# Shaping a minibinder for an ester cyclase

The starting design is a 63-residue minibinder with three helices, and it has no well-defined position on its target, an ester cyclase from Verrucomicrobiaceae. All structures and changes in binding described here are computed, not measured.

Target sequence: MSDSVLSPEEVGRLWFERMWDRREIHLIRELLHENAVGHLEGGERVVGHDAFESFQEEFVEAIPDIRLKINKLLAGDTDVCIHWNATGTHSGAGFGCNATGCELCFQGVTWLRVENGKITEGWDFWNMDRLMRKMSGDAVGV

Starting binder sequence: MEFSTVSDFKKSLLNFLKRIFKGDEELYEKFEKAEEKAKEGDEEETFVIFLEIVEELFKKRNQ

Predicted starting complex, target first:
């Protein structure tokens, strides 16, 4: 059992490169503080392990082949900010939408506050509106 | 269901950054530039400016 405290940089890399990109979903409970708060684009909040597991599951259900790549990571003593790209195919029904078959490519910035090796708060800044319109079929070509 | 514009998204990030950092005239200029690019809808350039602001914030916090 590891006694070392993960740095903000290490937490951010595990969160994106392993939890999100490689589906190592056990890392949700290992890296998130039990009361961690995620602030999604549009003001919605996701609090705690169960809610984050549900959010992650819904994303992967909609885009089962989603891949994430870190473009740039900037870390301080208590924070890490990650610019990332995501790619995949809207081939599932998550988020209450029928699969469209669209190829998706989007990017965003995530800011994580890290205390004692665990995420306590996070902010996601990405173009949710554009992605949701593509997944809902608003764009021509559905 | 209520969707934000690109401008609304970037305003949220700018307001967050302004709240955690205070009193820096140089960063304030970068905030203004990022806000203008967000209003124009240039997503890629907006992210570039945001990352520059983040870099400056981390430099300030290491002093």

Each variant carries substitutions in the binder and is compared with the baseline, the best design so far.

## Helices 1 and 3

Consider Leu17Phe/Leu57Val, which replaces leucines in helices 1 and 3 that have no established target contacts. Does it raise, lower, or preserve predicted binding? It lowers it. The binder still has no settled position, so contacts cannot explain the result.

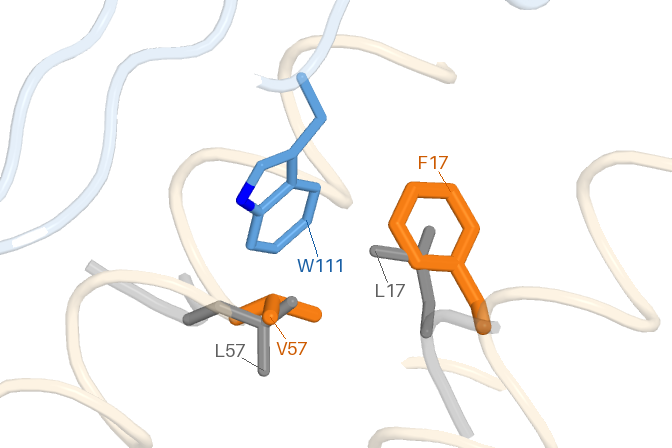
Leu17Phe/Leu57Val is shown with target Trp111, with old side chains in gray, new ones in orange and the target residue in blue. Dashes in these pictures mark polar contacts in a single prediction; the discussion ignores those that don't recur across predictions.

Would Glu43Lys/Arg61Tyr, at two helix 3 positions without defined partners, likely compromise the binder's hold on the target? Yes, the hold is predicted to weaken. One substitution reverses a charge and the other trades a positive charge for an aromatic ring, but neither can be located reliably against the target.

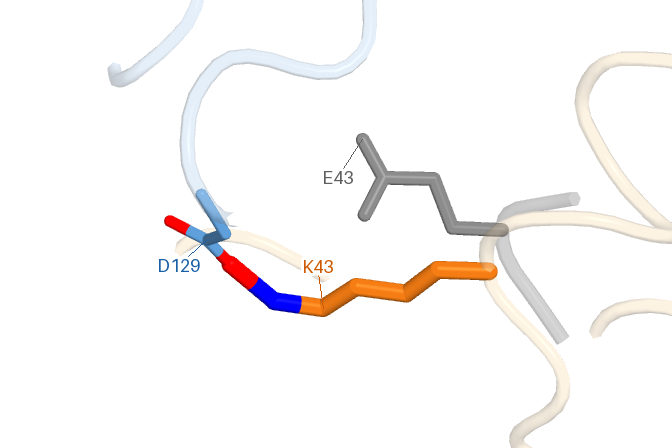
Glu43Lys is shown with target Asp129, the old binder overlaid on the new pose.

How does predicted affinity change with Phe47Thr/Arg61Lys, also at helix 3 positions whose contacts are unknown? It falls, and the placement remains uncertain. Exchanging a large ring for a small polar side chain is the more drastic step, though its effect cannot be separated from that of Lys61.

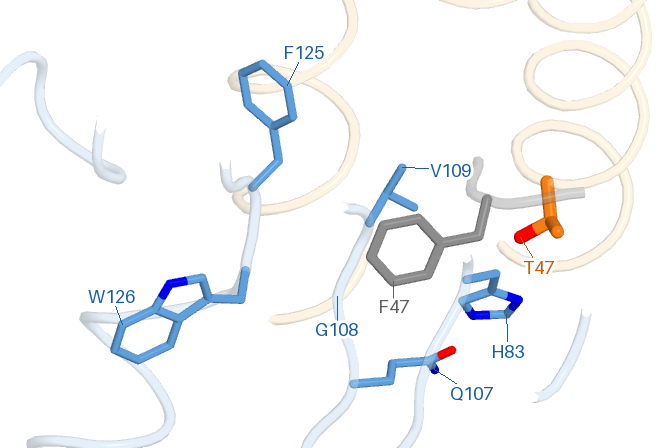
Phe47Thr is shown with target His83, Gln107, Gly108, Val109, Phe125 and Trp126.

Consider Ile20Leu/Arg61Asn, in helices 1 and 3, where neither original residue has an assigned partner. Is binding expected to rise, fall, or hold? It is expected to fall. Leucine only rearranges a nonpolar side chain, while asparagine removes a charge and generally suits helices less well. With no dependable pose, the cause stays open.

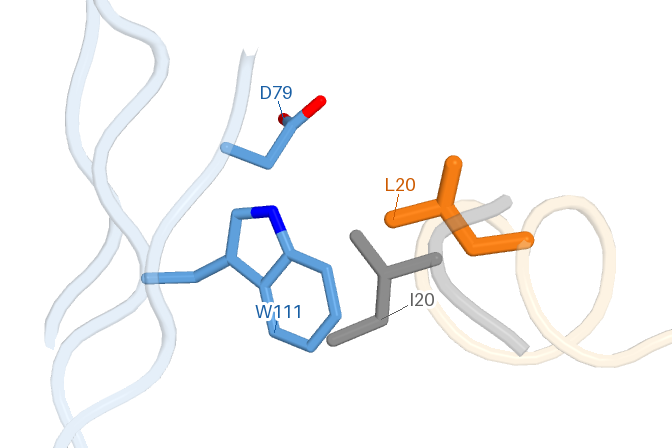
Ile20Leu is shown with target Asp79 and Trp111, the old binder overlaid on the new pose.

Would Phe3Tyr/Phe47Glu, replacing rings with no known contacts in the opening loop and helix 3, likely loosen the hold? Yes, the modelled hold loosens. Both positions become more polar, but no clear interface emerges to show why that might matter.

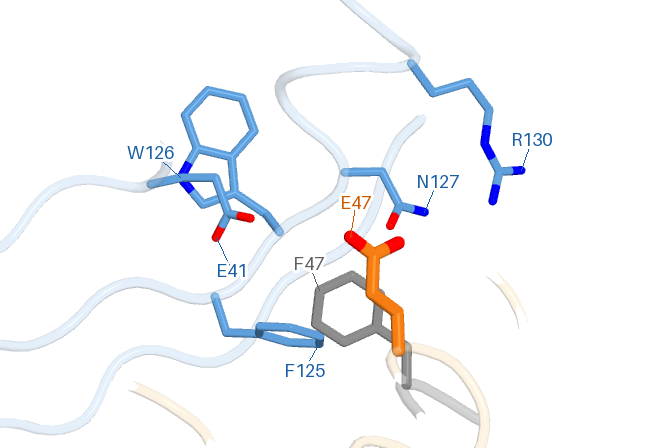
Phe47Glu is shown with target Glu41, Phe125, Trp126, Asn127 and Arg130, the old binder overlaid on the new pose.

What happens to predicted affinity with Ile20Leu/Phe47Glu, which pairs two earlier substitutions at positions still lacking defined contacts? It drops, again without a settled pose. Polar replacements for Phe47 have each accompanied a loss, hinting at a preference for nonpolar side chains there, although none is tested alone. The starting design remains the baseline.

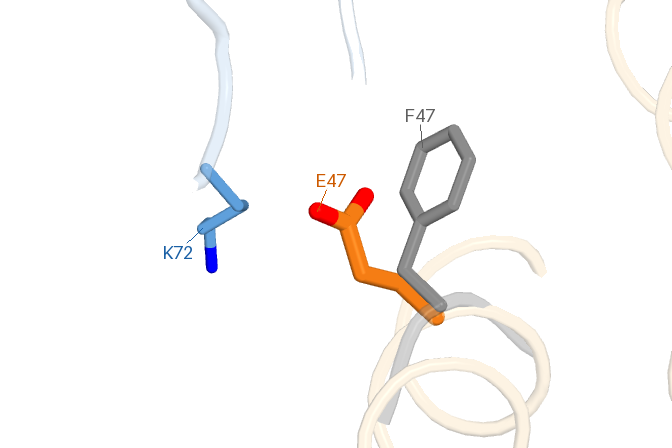
Phe47Glu is shown with target Lys72, the old binder overlaid on the new pose.

## Helix 2 and the end of helix 1

Consider Phe21Ile/Phe31Tyr, which replaces rings in helices 1 and 2 that have no established partners. Does it raise, lower, or preserve predicted binding? It raises it greatly, and this variant becomes the baseline. The binder now adopts a defined pose, yet neither Ile21 nor Tyr31 consistently touches the target. A smaller branched side chain and an added hydroxyl may adjust how the helices fit together and present their binding face. That is an inference, and it applies only to the pair.

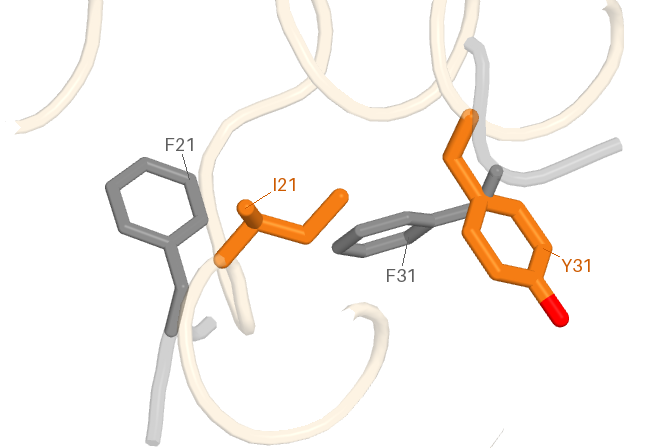
Phe21Ile/Phe31Tyr is shown with no target residue near enough to draw.

## The target's aromatic patch and its surroundings

Binder Phe9 rests against target Phe125, Trp126 and Asn127, while neighboring Asp8 makes no lasting contact. Would Asp8Arg/Phe9Ser likely compromise the hold? Yes, a weaker hold is predicted. Arg8 finds no regular partner, and Ser9 only grazes target Glu41 and Trp126. Serine is probably too small to cover the surface that the ring occupies, though the charge reversal may contribute.

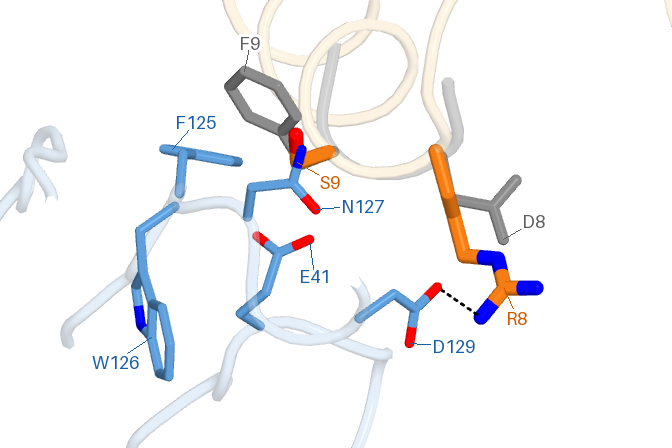
Asp8Arg/Phe9Ser is shown with target Glu41, Phe125, Trp126, Asn127 and Asp129.

Further along helix 1, Ser12 touches target Phe125, and Phe16 lies against target Trp111, Trp123 and Phe125. How does predicted affinity respond to Ser12Ala/Phe16Leu? It falls sharply, and the binder loses its defined position. Leucine is nonpolar but lacks a broad, flat face, so it plausibly fits these aromatic neighbors less well. The missing serine hydroxyl could also matter.

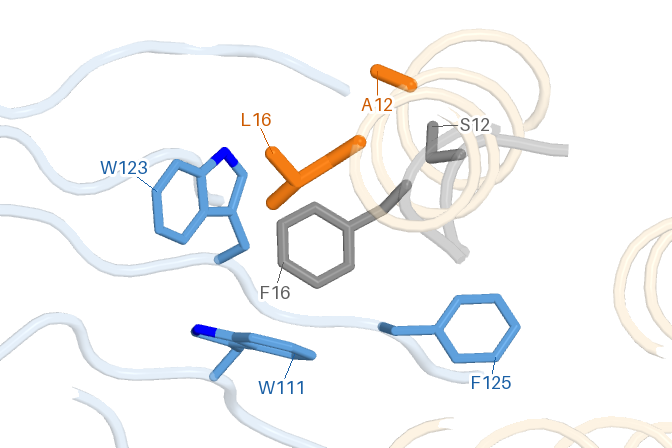
Ser12Ala/Phe16Leu is shown with target Trp111, Trp123 and Phe125.

Consider Leu13Val/Phe58Thr. Binder Leu13 meets target Phe125, while Phe58, in helix 3, covers target Leu74, Ala75, Gly76, Asp79 and Trp111. Does computed binding rise, fall, or hold? It falls steeply, and the pose becomes uncertain. Both replacements are smaller and branch close to the backbone, which helices tend to disfavor. Lost packing, less stable helices or both could be responsible.

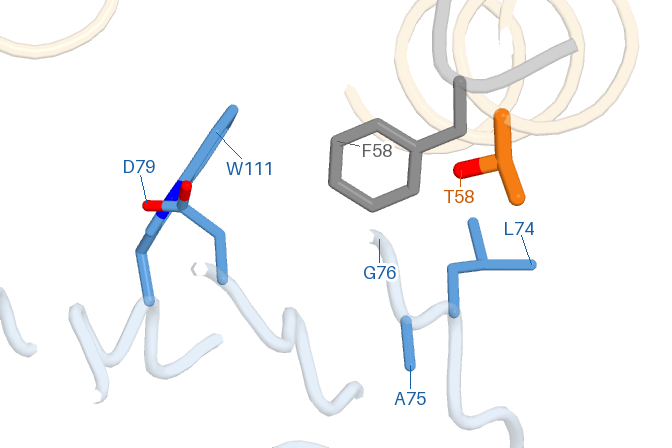
Phe58Thr is shown with target Leu74, Ala75, Gly76, Asp79 and Trp111.

Neither Asn15, in the binder's first helix, nor Asp24, in the following loop, keeps contact with the target. Would Asn15Lys/Asp24Glu likely compromise the hold? Unlikely; the hold is predicted to tighten, and both substitutions join the baseline. The new residues also lack regular target partners, so contacts do not explain the gain. Lysine favors helices more than asparagine does, and the pair may help by steadying the binder or shifting its surface charge.

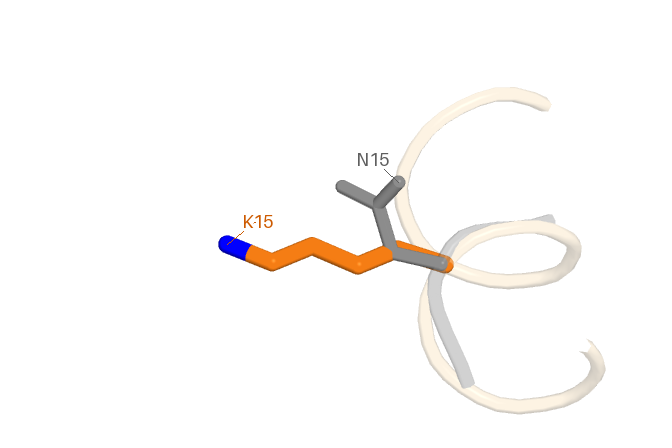
Asn15Lys is shown with no target residue near enough to draw.

## Across the target's strands

Binder Phe9 lies on target Phe125, Trp126 and Asn127, and Phe50, in helix 3, meets target Cys81 and Val109. What change in predicted affinity follows Phe9Leu/Phe50Leu? A large fall. Leu9 keeps the same partners, but Leu50 loses regular contact, the binder shifts, and its Phe58 now reaches target Cys81. Ring-sized bulk at one or both positions seems to help seat the helices.

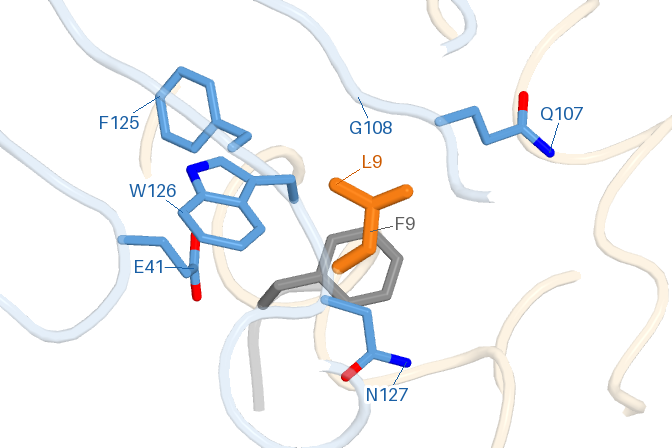
Phe9Leu is shown with target Glu41, Gln107, Gly108, Phe125, Trp126 and Asn127.

Consider Ile20Ser/Ala38Met. Binder Ile20 leans on target Trp111, whereas Ala38, in helix 2, has no persistent contact. Does the pair raise, lower, or preserve predicted binding? It lowers it greatly. Neither new residue stays in touch with the target, and other contacts rearrange. Binder Phe9 trades target Asn127 for Glu41, and binder Leu13 leaves target Val109. Binder Glu43 settles against target Asn127, and binder Asn62 hydrogen-bonds to the backbone of target Ala75. Such scattered changes could mean that the larger methionine disturbs the helix bundle, but this variant cannot separate the two substitutions.

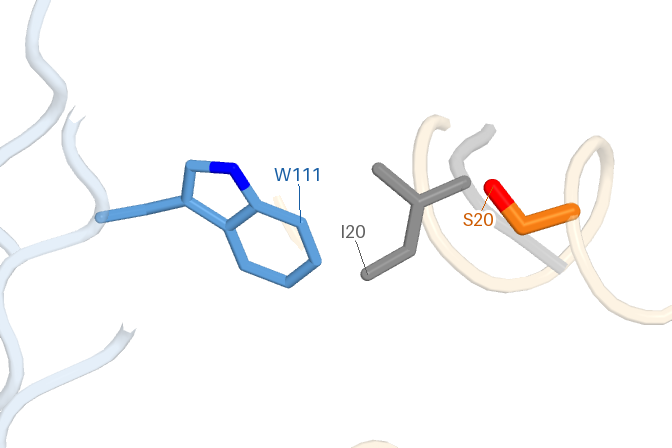
Ile20Ser is shown with target Trp111.

Binder Leu51 sits against target Leu74 and His83, while binder Phe9 covers target Phe125, Trp126 and Asn127. Would Phe9His/Leu51Lys likely weaken the hold? Yes, the predicted loss is large, and the binder can no longer be placed reliably. Histidine offers a smaller, more polar ring, and lysine brings a charge to a packed site. Burying either may be costly.

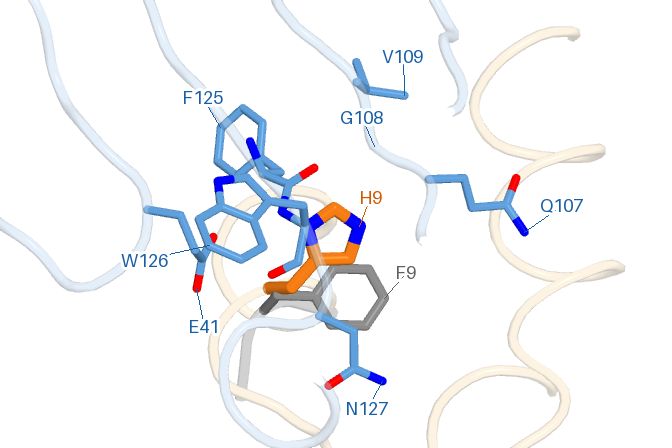
Phe9His is shown with target Glu41, Gln107, Gly108, Val109, Phe125, Trp126 and Asn127, the variant overlaid on the earlier design's pose.

Binder Phe47 spans target His83, Gln107, Gly108 and Val109, and binder Ile20 touches target Trp111. How does predicted affinity change with Ile20Ser/Phe47Ile? It holds roughly steady, and the baseline stays. Ser20 just brushes target Trp111, Ile47 retains target His83 and Gln107, and binder Leu51 gains contact with target Lys72. Isoleucine apparently preserves enough nonpolar packing at position 47. The tolerance of Ser20 here also points toward Met38, or its combination with Ser20, as the source of that earlier loss.

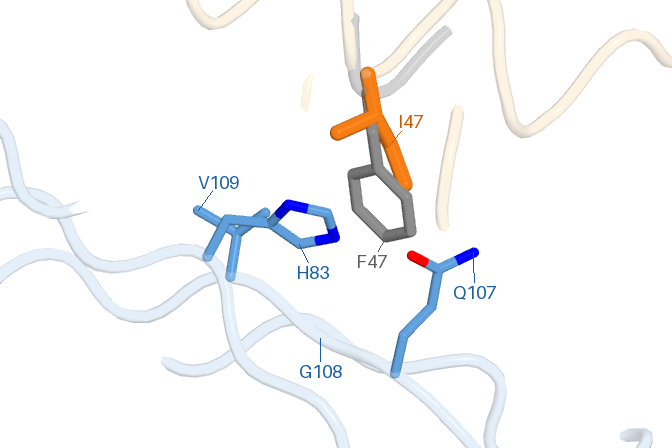
Phe47Ile is shown with target His83, Gln107, Gly108 and Val109.

Consider Phe47Ile/Phe58Leu. Binder Phe47 has the partners just described, and binder Phe58 rests on target Leu74, Ala75, Gly76 and Trp111. Is modelled binding raised, lowered, or preserved? It is about preserved, and the baseline is unchanged. Ile47 again keeps target His83 and Gln107, while Leu58 gives up only target Gly76. Binder Glu55 loses its salt bridge to target Lys72, but binder Leu51 now touches that lysine, and binder Glu43 hydrogen-bonds to target Gln107. These gains may offset the losses, with both replacements still large enough to pack.

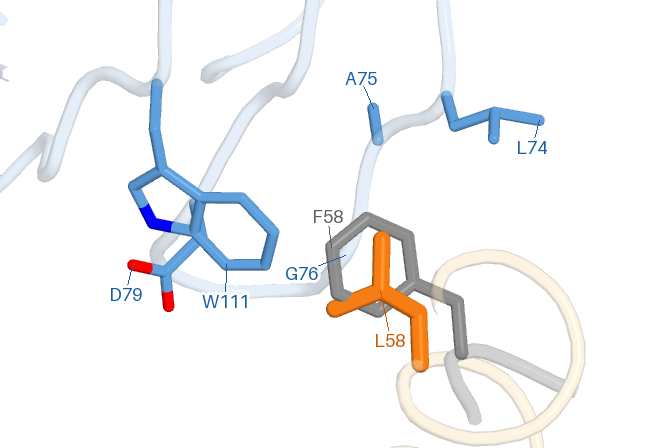
Phe58Leu is shown with target Leu74, Ala75, Gly76, Asp79 and Trp111.

## The whole interface

The best design carries Asn15Lys/Phe21Ile/Asp24Glu/Phe31Tyr and is predicted to bind far better than the start, with a well-defined interface.

Final binder sequence: MEFSTVSDFKKSLLKFLKRIIKGEEELYEKYEKAEEKAKEGDEEETFVIFLEIVEELFKKRNQ

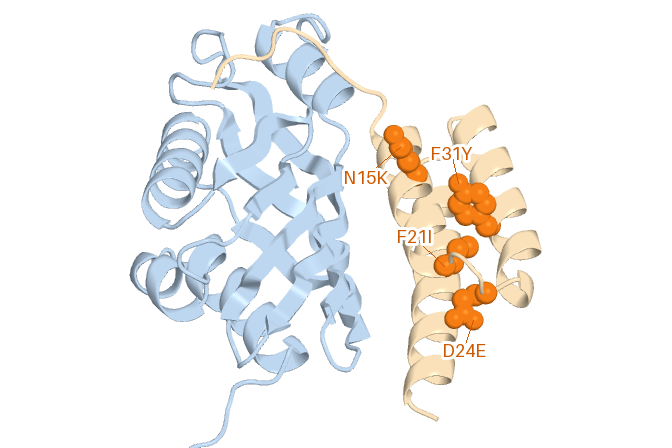
The final complex shows the target in pale blue and the binder in pale orange, with side chains that differ from the start as orange spheres.

The predictions favor a broad nonpolar face, formed by helices 1 and 3, laid across the target's strands. On helix 1, they favor rings at positions 9 and 16, with Ser12 and Leu13 between them, together covering target Trp111, Trp123, Phe125 and Trp126. On helix 3, Phe50, Leu51 and the untested Val54 cover the area around target Leu74, Cys81, His83 and Val109. Binder positions 47 and 58 appear to need nonpolar bulk but not necessarily a ring, and position 20 can tolerate serine.

Polar contacts complete the modelled interface, although their individual worth is untested. Binder Glu43 and Glu55 form salt bridges with target Arg130 and Lys72, respectively. Binder Ser7, Glu43 and Glu44 hydrogen-bond to target Glu41, Asn127 and Gln107, in that order.

Because the substitutions come in pairs, advice on any single position is tentative. Overall, the predictions favor refining residues away from the contact face, where both gains arise, while keeping that face large and nonpolar. They disfavor shrinking the rings at binder positions 9, 16 and 50, or placing polar or charged side chains at 9, 47, 51 and 58.